Biochemist: A binder for this type II toxin-antitoxin system PemK/MazF family toxin has to cover hydrophobic side chains on a helix and neighbouring strands while accommodating the charged groups among them. Which side chains suit such a mixed surface?

The target is: MTRDVREHSIMIANLAYDEGREFGSKTRPAFVLKYDNEIISYYNITSQFSSKSDYYQSKYFEIKDWAYSGLNKPSWIDTFKIRQVEEEYVVINFVGYLSSQDEARFIDFLTGIK

The starting minibinder is: MRKIKDLSRRDQRELAAKVARGNRGYITDAELREVLRQIAKKDTAEDFMRYLRNTFPKAFTLSAVIDILILIERLLE

Predicted structure:
Amino acid sequence: MTRDVREHSIMIANLAYDEGREFGSKTRPAFVLKYDNEIISYYNITSQFSSKSDYYQSKYFEIKDWAYSGLNKPSWIDTFKIRQVEEEYVVINFVGYLSSQDEARFIDFLTGIK
Amino acid sequence: MRKIKDLSRRDQRELAAKVARGNRGYITDAELREVLRQIAKKDTAEDFMRYLRNTFPKAFTLSAVIDILILIERLLE
């Protein structure tokens, strides 16, 4: 199986799900899990960590090297739910990847190591 | 929410096969049978992934971890 080079990347995407049908309104960062048959599986990235309950915060992975990854402020990967979007319904700009250190930490996070 | 142990036997075998494919190192038939037995006992993806990490330290790349998690989400759907 050939891996798309955009997998495990950070994207900035105009996601039409909660914002209704507005073109070019809000863009949101996301972590691309898989890119398959024009379907993008992803986790949301958010800067709103402190406003969440302790349980929800336990599912947020801190991106320590967020500037290296192409983000413009402290950011967390929200691993609560794998989301999907069809490529044709979004405008996507791929902006970076996790640092090597963040990637190693993310593996630990996803496998139950704090 | 459905639990991993509540998956059909076919789906449990599919998950075990994904683990075997994702393991960078050698996995024996005995280890694979144990993985299958553990699948039948786990409630959550977190518990199962912790088992994999403890049993096969450093065997899985981020890609393999993600592939296993995506499969679990699909099977529990």

Structural biologist: We can compare each mutant with the template, meaning the best design so far. All the structures and binding effects come from computation rather than measurement.

Biochemist: In the binder's helix 4, I66 rests against target H8 and L33. What does I66M do?

Structural biologist: It is predicted to bind worse. Methionine keeps the L33 contact but not the one with H8. Its longer, more flexible side chain may be awkward to fit against these strands.

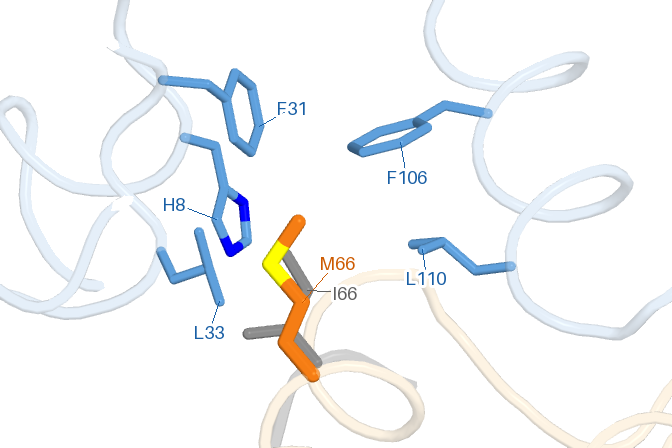
Binder substitution I66M, with the old side chain gray, the new one orange, and target H8, F31, L33, F106 and L110 blue. In every panel, a dashed line is a polar contact in that particular model; the text counts only contacts that most of the models share.

Biochemist: L62, on the same helix, nestles among target H8, E103, F106 and I107. How does L62H fare?

Structural biologist: The substitution is predicted to be deleterious. Histidine hydrogen-bonds to E103 and still meets I107, but loses H8 and F106, while binder V65 shifts from target L110 and T111 to I107. The hydrogen bond apparently cannot repay the disturbed hydrophobic packing.

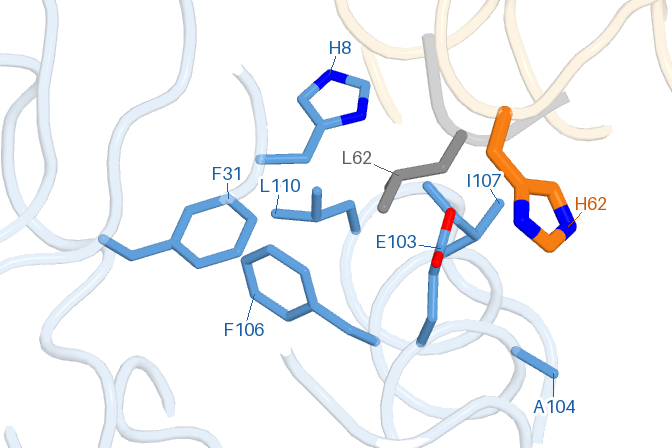
Binder L62H among target residues including H8, E103, F106 and I107.

Biochemist: Binder E46, in helix 3, forms a salt bridge with target K59. What if E46Q removes the charge?

Structural biologist: That is predicted to be neutral, so the template keeps glutamate. Glutamine only grazes K59, which suggests that the salt bridge contributes little.

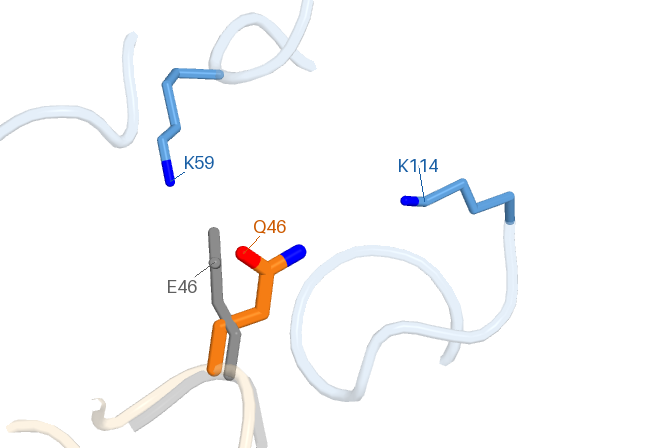
Binder E46Q with target K59 and K114.

Biochemist: R53, also in helix 3, makes a salt bridge to target D108 and lies against T111 and I113. What about R53T?

Structural biologist: This mutant is predicted to bind worse. Threonine retains only I113. Arginine probably supplies both a complementary charge and the length to lie along the end of the target helix.

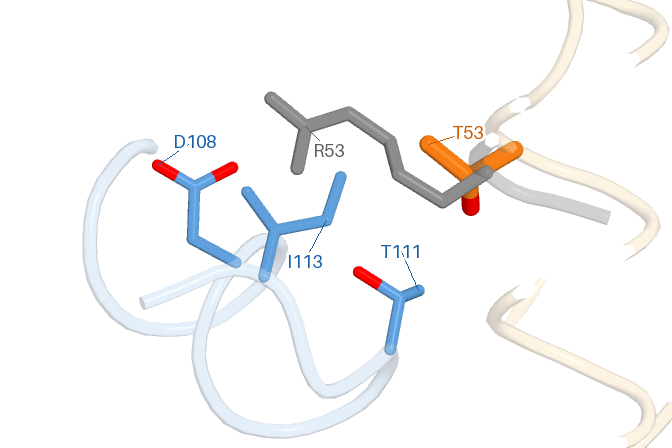
Binder R53T beside target D108, T111 and I113.

Biochemist: Back in helix 4, binder D67 pairs with the charge of target K34. What happens with D67V?

Structural biologist: It is predicted to bind far worse. No reliable model of the complex emerges, so contacts cannot explain the loss. A branched, nonpolar side chain may be a poor neighbour for the lysine's charged tip.

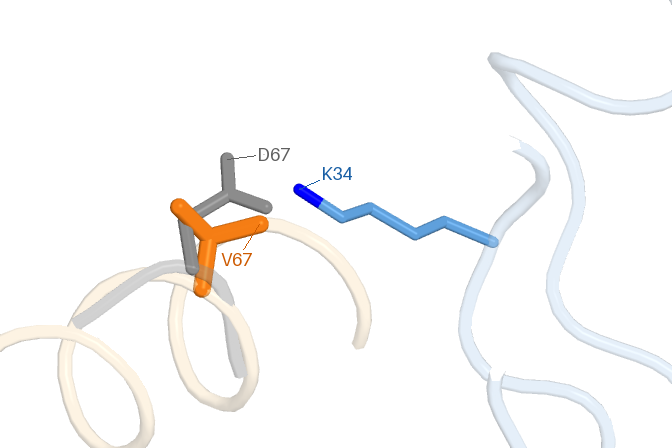
Binder D67V with target K34.

Biochemist: Further along that helix, E73 touches target I82. How about an aromatic ring there, E73Y?

Structural biologist: Predicted binding is about the same, and the template stands. Tyrosine also leans on I82, so the added bulk seems to be tolerated without finding a new partner.

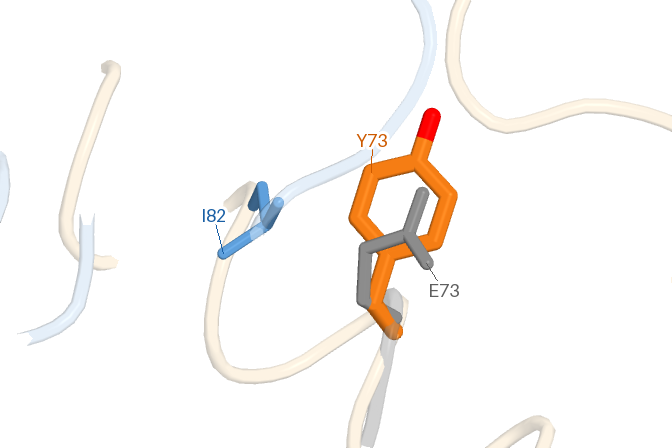
Binder E73Y next to target I82.

Biochemist: And L62Y, replacing the binder leucine that sits among target H8, E103, F106 and I107?

Structural biologist: That is predicted to be strongly deleterious, and the binder can no longer be placed with confidence. Taken with histidine, it suggests that this hollow suits an aliphatic side chain better than a ring bearing polar atoms.

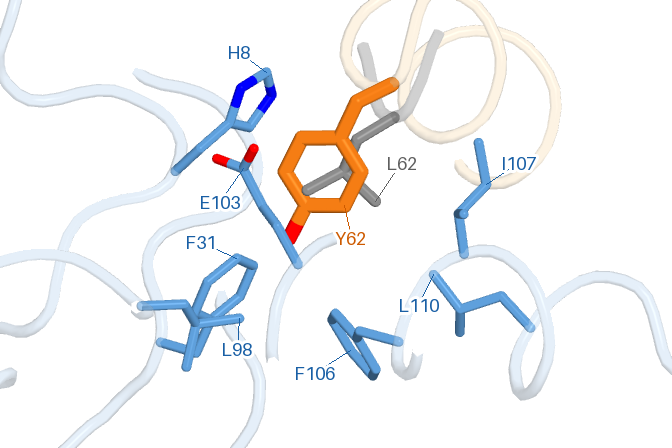
Binder L62Y with target residues including H8, F31, E103, F106 and I107.

Biochemist: Binder L69, within helix 4, contacts target L110. What does L69P give?

Structural biologist: A mutant predicted to bind much worse, with no dependable bound arrangement to inspect. Proline lacks the backbone NH needed for helical hydrogen bonding, so it probably distorts the helix that carries much of the interface.

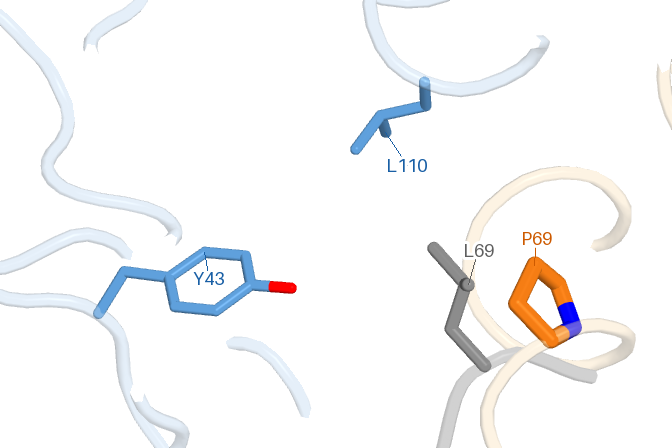
Binder L69P with target Y43 and L110.

Biochemist: Suppose that same leucine against target L110 becomes phenylalanine, L69F.

Structural biologist: Binding is predicted to be worse. The ring only brushes target Y43 and L110, and binder I70 loses its contact with target K34. Hydrophobicity alone seems insufficient here, since the shape also has to fit.

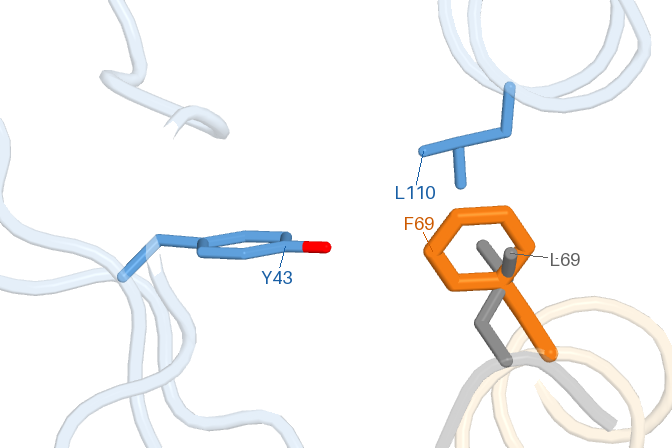
Binder L69F near target Y43 and L110.

Biochemist: I70 itself lies against target K34 from helix 4. Does its isomer, in I70L, make a difference?

Structural biologist: The change is predicted to be neutral and is not carried forward. Leucine reaches target L33 and I82 as well as K34, and binder I66 picks up target F31, but binder D67 loses its salt bridge to K34. The gains and losses may cancel, or each may be worth little.

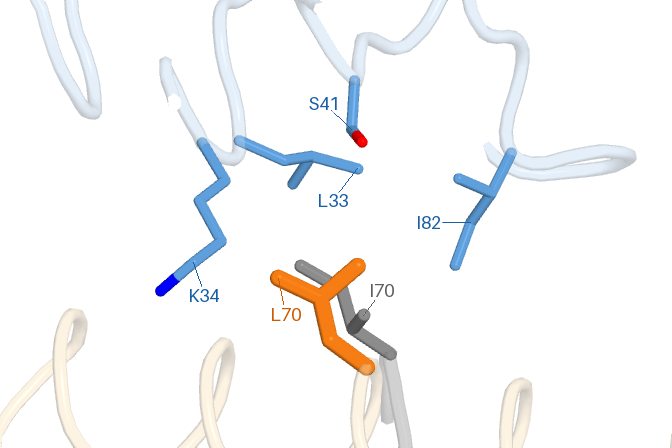
Binder I70L among target L33, K34, S41 and I82.

Biochemist: What about I66A, trimming the binder isoleucine that meets target H8 and L33?

Structural biologist: It is predicted to bind better and becomes the template. Alanine keeps L33 while giving up H8, and binder I70 now reaches target L33 and I82. A small residue probably lets helix 4 settle against the strands. Methionine also loses H8, so size explains their opposite outcomes better than that contact does.

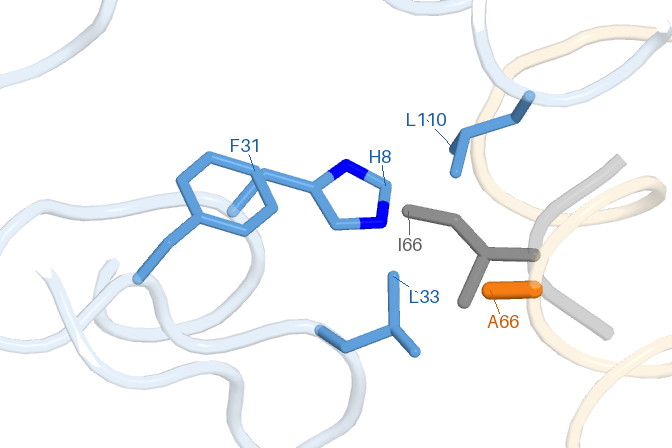
Binder I66A with target H8, F31, L33 and L110.

Biochemist: On this I66A template, M49 in helix 3 rests on target T111. What is the effect of M49S?

Structural biologist: It is predicted to be highly deleterious. Serine still touches T111, and binder R53 even gains target I107, so the contacts do not account for so large a drop. Methionine's nonpolar bulk may shield the interface or support the binder's own fold.

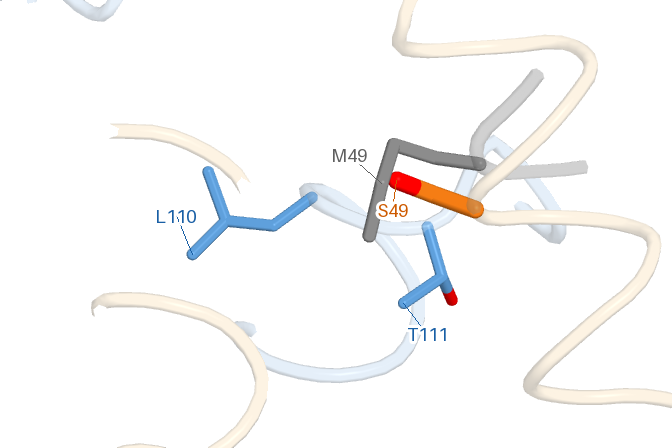
Binder M49S beside target L110 and T111.

Biochemist: In the current template, binder E73 only skims target K81 and I82. How does E73Q compare?

Structural biologist: This one is predicted to be beneficial, making the template I66A+E73Q. Glutamine lies against I82 and hydrogen-bonds to its backbone. Its amide can donate a hydrogen bond, which a carboxylate cannot, and that may be the advantage. Tyrosine, tried on the earlier template, has a donor too, but with a very different reach.

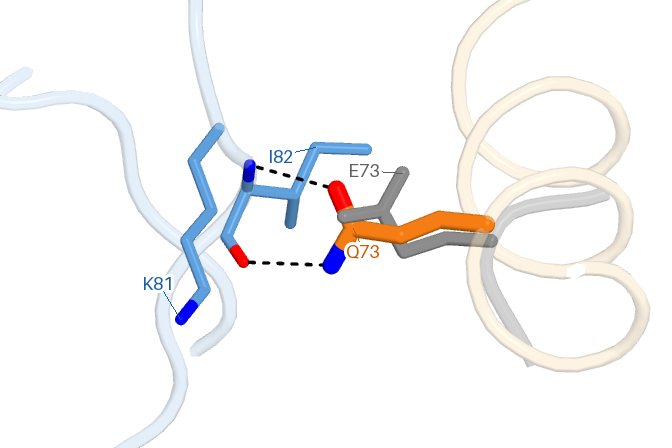
Binder E73Q with target K81 and I82.

Biochemist: Binder D67 still has its salt bridge to target K34. What if D67E lengthens the side chain?

Structural biologist: The mutant is predicted to bind about as well, so aspartate stays. Glutamate touches K34 without forming the salt bridge. Set beside valine, this suggests that an acidic or polar residue here matters more than one exact ion pair.

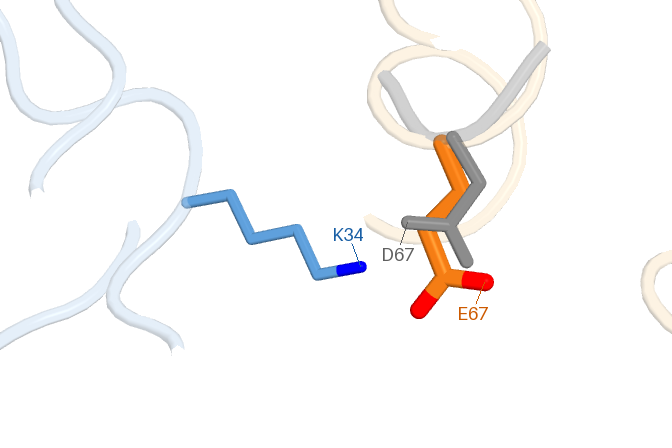
Binder D67E next to target K34.

Biochemist: Binder Q73 contacts target I82 and bonds to its backbone. What does Q73D do?

Structural biologist: It is predicted to bind worse. Aspartate loses the hydrogen bond and hardly reaches I82, although binder I70 gains target S41. Being shorter and lacking a donor, it probably cannot do either of glutamine's jobs.

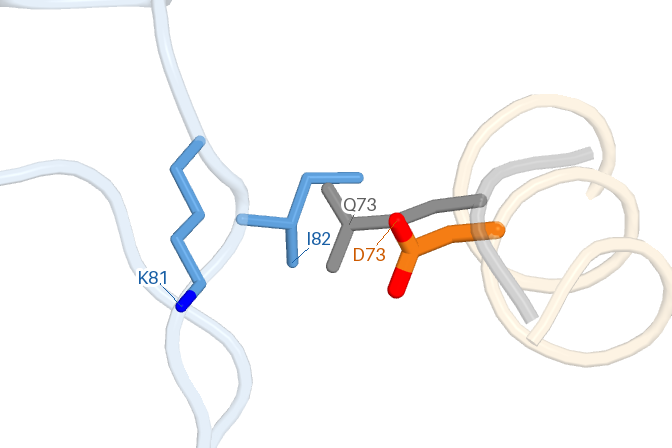
Binder Q73D near target K81 and I82.

Biochemist: S63, in the binder's helix 4, makes only glancing contact with target R3, E7, H8 and K34. How does S63W turn out?

Structural biologist: Tryptophan is predicted to be deleterious. It settles against H8, and a backbone hydrogen bond appears between binder R50 and target T111, so the new contacts offer no clear cause. Perhaps such a large ring is ill suited to this polar, charged rim.

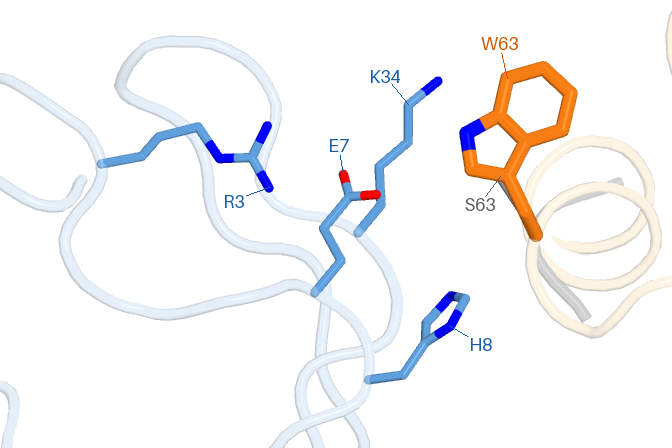
Binder S63W among target R3, E7, H8 and K34.

Biochemist: F60 sits in a binder loop and has no consistent contact with the target. What about F60M?

Structural biologist: It is predicted to bind better, and the template takes it up. Methionine just brushes target I107, while the backbones of binder R50 and target T111 form a hydrogen bond. The effect may be indirect, with a more adaptable side chain easing how the helices sit. That same bond appears with S63W, so it does not guarantee a gain.

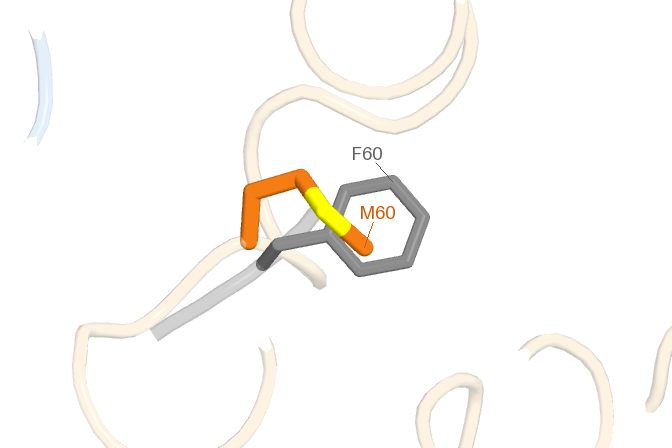
Binder F60M, with no target residue close enough to be drawn.

Biochemist: Which design comes out best overall?

Structural biologist: F60M+I66A+E73Q, which is predicted to bind far better than the starting design and has a confidently modelled interface.

Its sequence is: MRKIKDLSRRDQRELAAKVARGNRGYITDAELREVLRQIAKKDTAEDFMRYLRNTFPKAMTLSAVADILILIQRLLE

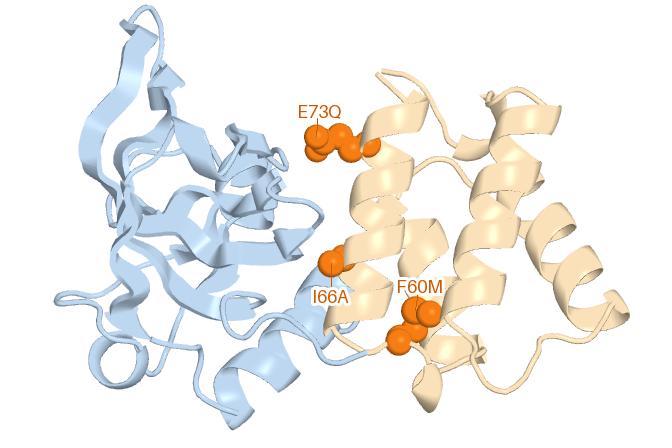
The whole final complex, with the target pale blue, the binder pale orange, and the side chains that differ from the start as orange spheres.

Biochemist: So what does this target want from a binder?

Structural biologist: The predictions favor a closely fitted hydrophobic face on helix 4. Binder L62 fills the hollow formed by target H8, E103, F106 and I107, while binder V65 and L69 cover target L110. A small alanine at binder position 66 appears to let its neighbour I70 span target L33, K34 and I82.

Around that face, they favor an acidic residue at binder position 67 beside target K34, and glutamine at 73 to bond with the backbone of target I82. Helix 3 contributes M49 against target T111 and R53 paired with target D108, and methionine is preferred to phenylalanine at loop position 60. The charge at binder position 46 seems dispensable.

In the binder, the predictions argue against polar rings at 62, tryptophan at 63, a long side chain at 66, valine at 67, proline or phenylalanine at 69, and short replacements at 49, 53 or 73.